# Side-chain replacements in a minibinder for an OmpA-like domain

The target is an OmpA-like domain-containing protein from a Sporomusaceae bacterium.

Target sequence: MIRIKDTALFPSGSAELLPESKRFGAVIAKMLTPLQQQIIISGHTDNIPISTWEFPSNWELSSKRALNFMKYLLAQEKLQPQRFSAIGYGEYRPVMSNDTSEGRAKNRRVEVLIQRTYKSHDTNVVAQ

Starting binder sequence: MSEREEIIRRLREVKRELKPLEKEIVEELKKSGGKGNSEIIREQLEVIHNINQVLEEMIEEAE

However plausible, the structures and binding effects described here are computed, not measured.

## 1. Binder positions 3 and 21

Should I worry that arginine in place of Glu3 and isoleucine in place of Leu21 might wreck binding?

No, predicted binding stays about the same. Both positions lie in the binder's first helix. Isoleucine rests against the target's Arg23 as the similarly hydrophobic leucine does, and position 3 hardly reaches the target in either form. The starting design remains the template, the best design so far, on which the next mutant is built.

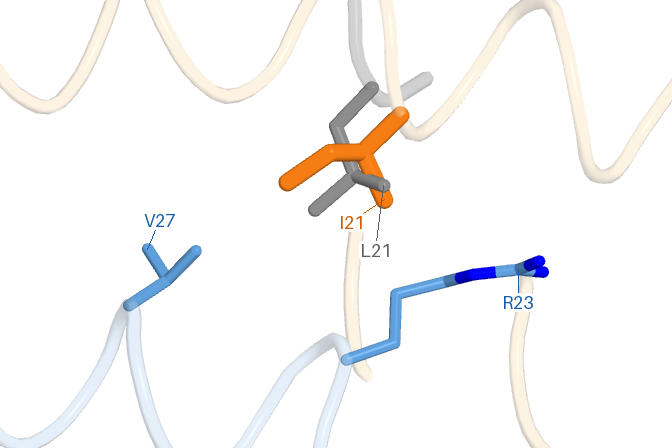
Isoleucine in place of Leu21, with the old side chain gray, the new one orange and the target's Arg23 and Val27 blue. Each close-up shows one of several predicted models, with close polar atoms joined by dashes; a bond that most other predictions lack is treated as absent in the text.

## 2. Binder positions 17, 18 and 44

Do serine in place of Glu17, arginine in place of Leu18 and methionine in place of Gln44 hold the target more firmly?

No, far less firmly, by prediction. Met44 still meets the target's Phe24, but Ser17 gives up a salt bridge to target Lys30, Arg18 loses a hydrophobic contact with target Val27, and the binder shifts. Either loss could contribute.

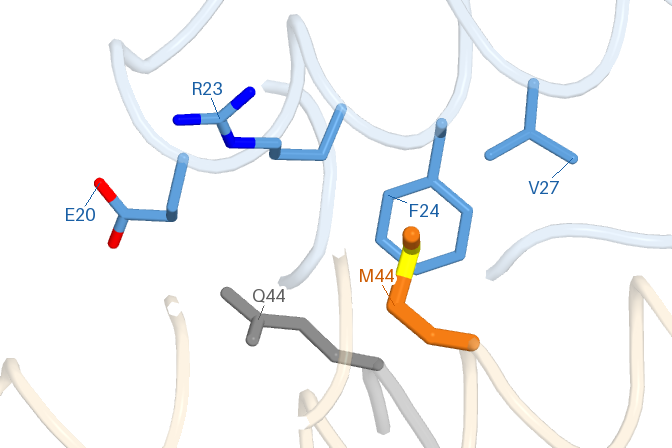
Methionine in place of Gln44, beside the target's Glu20, Arg23, Phe24 and Val27.

## 3. Binder positions 7 and 50

Are threonine in place of Ile7 and alanine in place of Asn50 likely to strengthen binding?

Yes, a gain is predicted, and this mutant becomes the template. The binder's Thr7 settles against target Pro34, which isoleucine only grazes. In the second helix, Ala50 gives up asparagine's hydrogen bonds to the backbone of target Met1 and Arg3. Those bonds appear dispensable, though neither replacement can be credited alone.

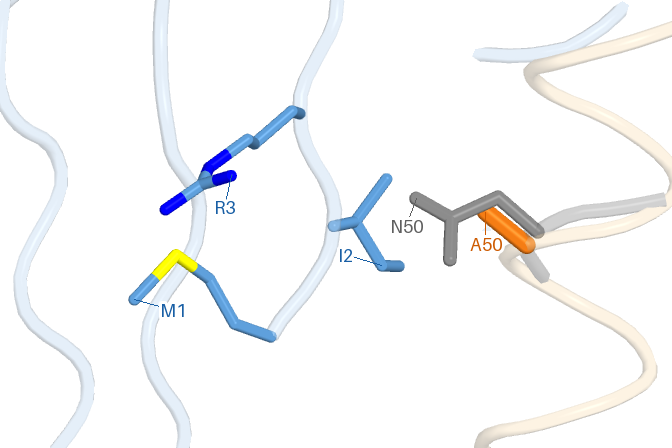
Alanine in place of Asn50, near the target's Met1, Ile2 and Arg3.

## 4. Binder positions 21 and 46

Is there reason to fear that proline in place of Leu21 and phenylalanine in place of Glu46 will spoil binding?

Yes, binding is predicted to worsen greatly. Position 21 trades the target's Arg23 for its Val27, while position 46 stays off the interface. Proline lacks the backbone hydrogen that helical bonding needs, so a disturbed first helix is a plausible cause.

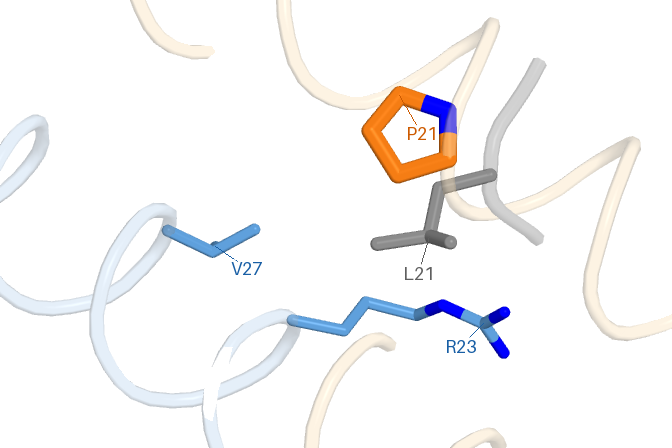
Proline in place of Leu21, with the target's Arg23 and Val27.

## 5. Binder positions 14, 40 and 63

I'm curious: do threonine in place of Val14, histidine in place of Ile40 and lysine in place of Glu63 give a firmer hold?

Yes, the modelled hold is firmer, and all three carry forward. Where Ile40 has no lasting partner, His40 lies against target Glu20 and hydrogen bonds to it and to the backbone of target Thr7. Thr14 keeps valine's contacts with target Lys30 and Met31, and terminal Lys63 stays free. Histidine is the likeliest contributor, although it is not tested alone.

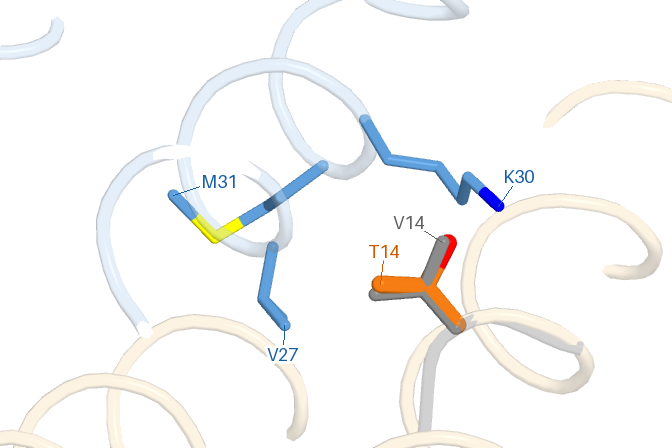
Threonine in place of Val14, near the target's Val27, Lys30 and Met31.

## 6. Binder positions 25, 43 and 44

Is leucine in place of each of Ile25, Glu43 and Gln44 likely to improve binding?

No, it is expected to weaken it sharply. Leu43 and Leu44 both touch the target, but they cannot make Glu43's hydrogen bond to target Thr7 or Gln44's to target Arg23. Leu25 also draws back from that arginine. Nonpolar contact seems a poor exchange along this polar edge.

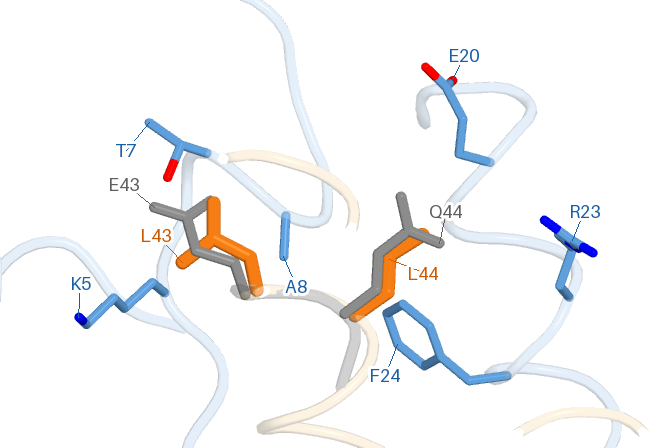
Leucines in place of Glu43 and Gln44, among the target's Lys5, Thr7, Ala8, Glu20, Arg23 and Phe24.

## 7. Binder positions 24 and 54

Should I be concerned about tryptophan in place of Glu24 and leucine in place of Val54?

Yes, predicted binding worsens. Trp24 loses the salt bridge to target Arg23, and the binder's Ile25, Glu28 and Gln44 lose their interactions with that arginine too. The larger Leu54 adds target Ile114 to its neighbours, apparently without making up the difference.

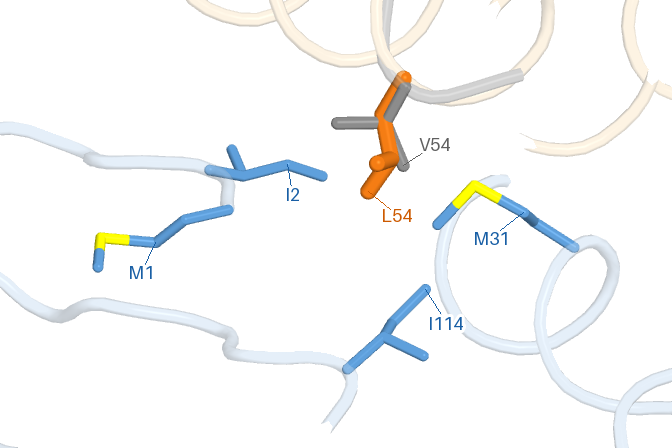
Leucine in place of Val54, beside the target's Met1, Ile2, Met31 and Ile114.

## 8. Binder positions 43, 48 and 50

Would phenylalanine in place of Glu43, tyrosine in place of Ile48 and leucine in place of Ala50 grip the target more firmly?

No, the predicted grip is far weaker. The mutant cannot be placed reliably on the target, so its contacts offer no explanation. Added bulk along the second helix may crowd the interface, and phenylalanine cannot supply glutamate's hydrogen bond.

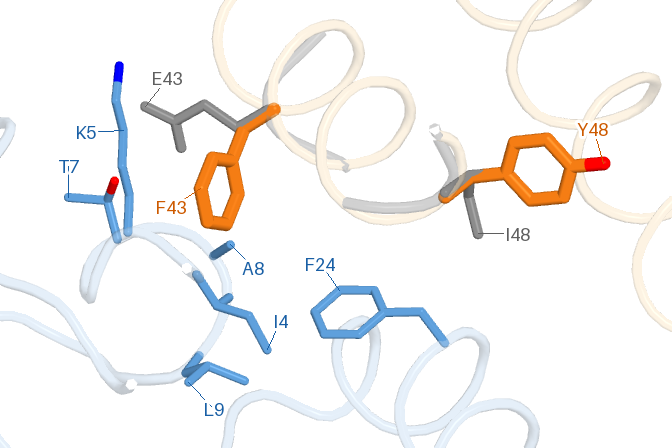
Phenylalanine in place of Glu43 and tyrosine in place of Ile48, overlaid on the template's pose near target Ile4, Lys5, Thr7 and Phe24.

## 9. Binder positions 7, 40 and 43

Are isoleucine in place of Thr7, phenylalanine in place of His40 and leucine in place of Glu43 likely to help?

No, computed binding weakens. Ile7 still meets target Pro34. Phe40 lies against the target's Ala8, Leu18 and Glu20, and Leu43 against its Lys5 and Thr7, but the hydrogen bonds from both positions vanish. This suggests that filling the space is not enough here.

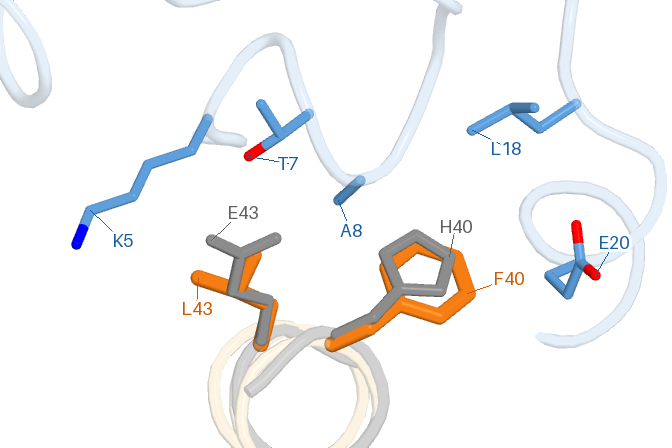
Phenylalanine in place of His40 and leucine in place of Glu43, with the target's Lys5, Thr7, Ala8, Leu18 and Glu20.

## 10. Binder positions 37 and 43

I'm worried that arginine in place of Asn37 and leucine in place of Glu43 might harm binding. Should I be?

Yes, binding is predicted to worsen. Position 37 has no stable partner before or after. Leu43 stays against target Lys5 but loses the hydrogen bond to target Thr7, and the binder's His40 loses its bond to that residue's backbone. Removing Glu43 is the more probable cause.

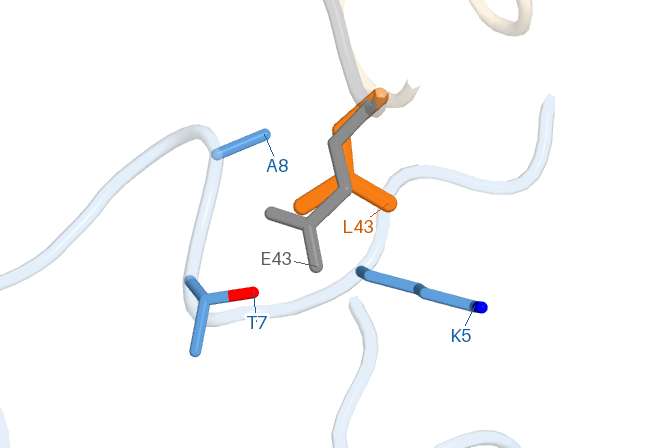
Leucine in place of Glu43, near the target's Lys5, Thr7 and Ala8.

## 11. Binder positions 21 and 28

Do tyrosine in place of Leu21 and arginine in place of Glu28 leave the target more firmly bound?

Yes, more firmly in the prediction, and this mutant becomes the template. Leucine meets only target Arg23, whereas tyrosine spreads across Arg23, Phe24 and Val27 and hydrogen bonds to the backbone of Phe24. Arg28 forfeits a salt bridge to target Arg23, so the broad ring and its hydroxyl plausibly outweigh that loss.

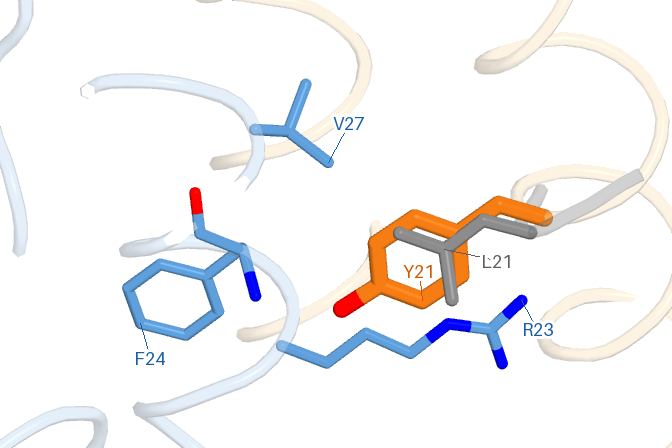
Tyrosine in place of Leu21, beside the target's Arg23, Phe24 and Val27.

## 12. Binder positions 21 and 51

Is binding likely to strengthen with lysine in place of Tyr21 and valine in place of Ile51?

No, a large drop is predicted. Of tyrosine's partners, lysine keeps only target Val27, while Val51 exchanges target Ile28 for Met31. The binder's Arg28 also comes close to the like-charged target Arg23, and His40 loses its hydrogen bond to target Glu20. Several effects may add up.

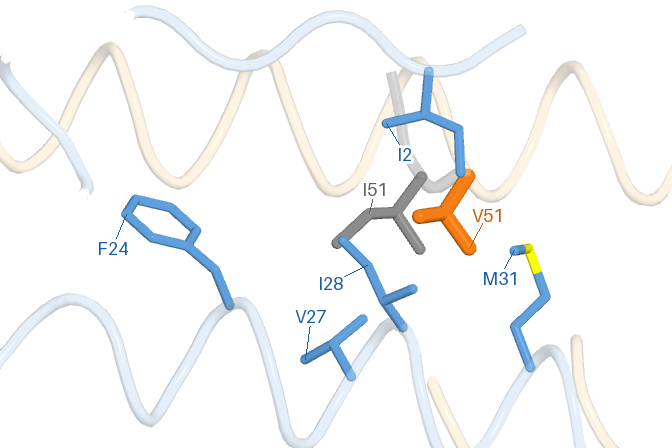
Valine in place of Ile51, among the target's Ile2, Phe24, Val27, Ile28 and Met31.

## 13. Binder positions 10 and 40

Should methionine in place of Arg10 and threonine in place of His40 worry me?

Yes, modelled binding weakens. Met10 preserves the contact with target Pro34, but Thr40 loses target Glu20 and only brushes target Thr7. Threonine can hydrogen bond too, so histidine's reach may matter as well as its polarity.

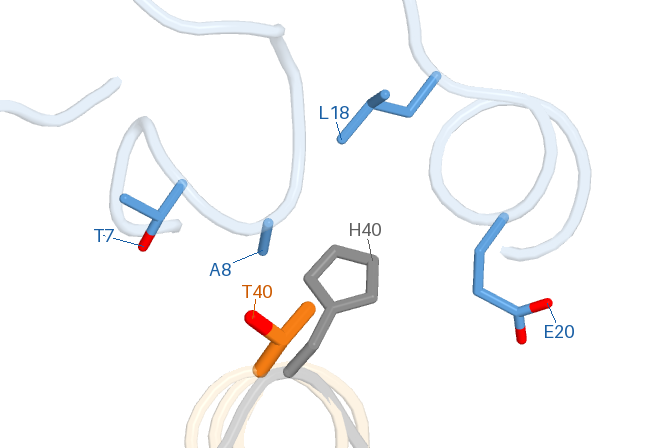
Threonine in place of His40, with the target's Thr7, Ala8, Leu18 and Glu20.

## 14. Binder positions 3, 17 and 21

I wonder, do arginine in place of Glu3, aspartate in place of Glu17 and arginine in place of Tyr21 tighten the hold?

No, the predicted hold is much looser. Arg3 remains peripheral, and Asp17 retains the salt bridge to target Lys30. Arg21 is the main suspect, since it abandons the target's Phe24 and Val27 and sets a positive charge beside its Arg23.

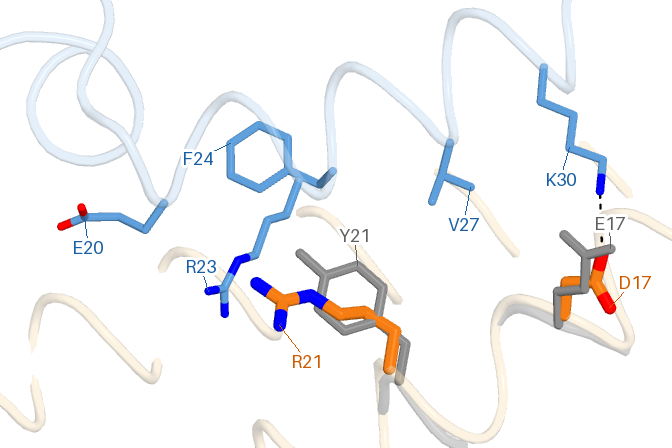
Arginine in place of Tyr21 and aspartate in place of Glu17, near the target's Arg23, Phe24, Val27 and Lys30.

## 15. Binder positions 13, 14 and 21

Are lysine in place of Glu13, isoleucine in place of Thr14 and lysine in place of Tyr21 likely to enhance binding?

No, they are expected to weaken it greatly. Ile14 keeps threonine's partners, but Lys21 again reaches only target Val27. Position 13 loses its faint contact with target Lys30, and Glu17's salt bridge to that lysine breaks. Added positive charge probably suits this already positive target helix poorly.

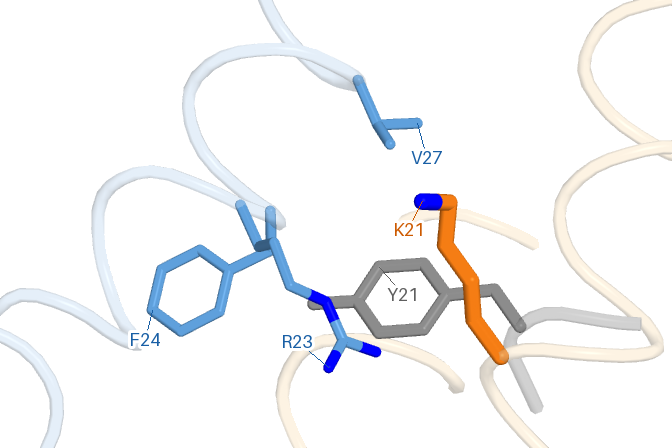
Lysine in place of Tyr21, beside the target's Arg23, Phe24 and Val27.

## 16. Binder positions 14 and 24

Might glutamine in place of Thr14 and aspartate in place of Glu24 wreck binding?

Yes, predicted binding falls steeply. No dependable bound arrangement emerges, so any reason is tentative. Glutamine may be too long for threonine's place against target Lys30 and Met31, and aspartate may be too short to keep the salt bridge to target Arg23.

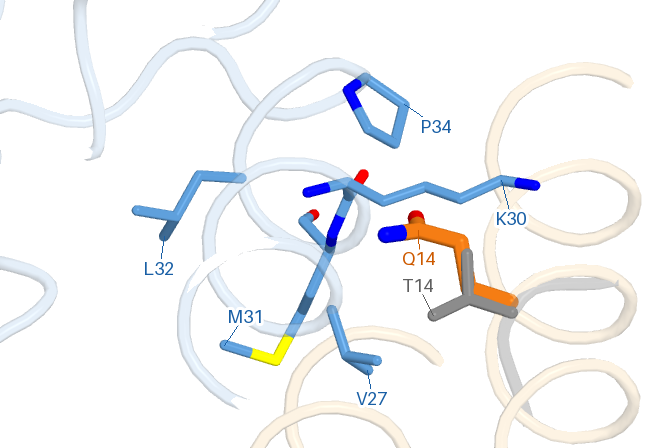
Glutamine in place of Thr14, overlaid on the template's pose near target Val27, Lys30, Met31 and Pro34.

## 17. Binder positions 10 and 43

Does tyrosine in place of both Arg10 and Glu43 secure the target more firmly than the template does?

No, far less firmly, by prediction. In the template, Arg10 leans on target Pro34 and Glu43 engages target Lys5 and Thr7. The mutant's placement is too uncertain to show what the rings do, though the result fits the other mutants that lack Glu43.

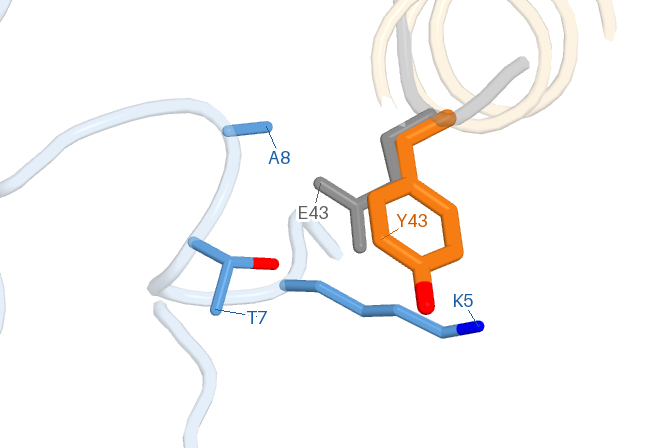
Tyrosine in place of Glu43, with the target's Lys5, Thr7 and Ala8.

## What the target wants from a binder

The best design is mutant 11, predicted to bind far better than the start. It carries Thr7 and Ala50 from mutant 3, Thr14, His40 and Lys63 from mutant 5, and its own Tyr21 and Arg28.

Final binder sequence: MSEREETIRRLRETKRELKPYEKEIVERLKKSGGKGNSEHIREQLEVIHAINQVLEEMIEEAK

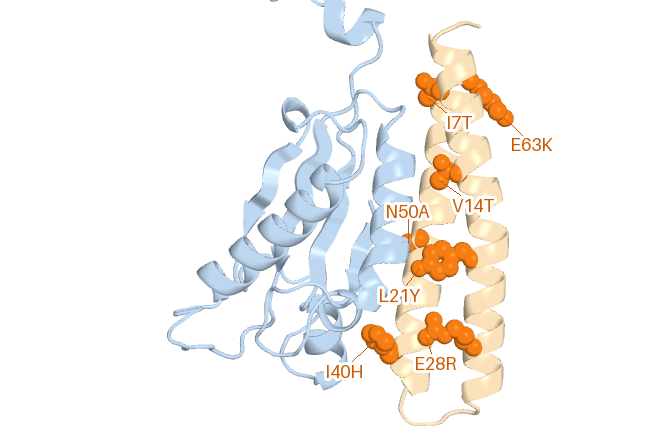
The final complex, with the target pale blue, the binder pale orange and side chains that differ from the start as orange spheres.

The predictions favor a hydrophobic centre with polar edges. On the binder's second helix, Val47, Ile51, Val54, Leu55 and Met58 cover the target's Ile2, Ile4, Phe24, Val27, Ile28, Met31, Leu35 and Ile114. On the first helix, Thr7, Arg10 and Leu11 gather around target Pro34, compact Thr14 fits against target Lys30 and Met31, and aromatic Tyr21 spans target Arg23, Phe24 and Val27.

At the edges, they favor acidic side chains at binder positions 17 and 24, opposite target Lys30 and Arg23. They also favor hydrogen bonding from His40 to target Glu20 and from Glu43 to target Thr7, with polar Gln44 alongside.

They disfavor proline or positive charge at binder position 21, nonpolar or aromatic side chains at 43, and side chains at 40 that cannot hydrogen bond to target Glu20. Because every mutant combines replacements, these preferences are inferences, best supported at positions 21, 40 and 43, where the pattern recurs.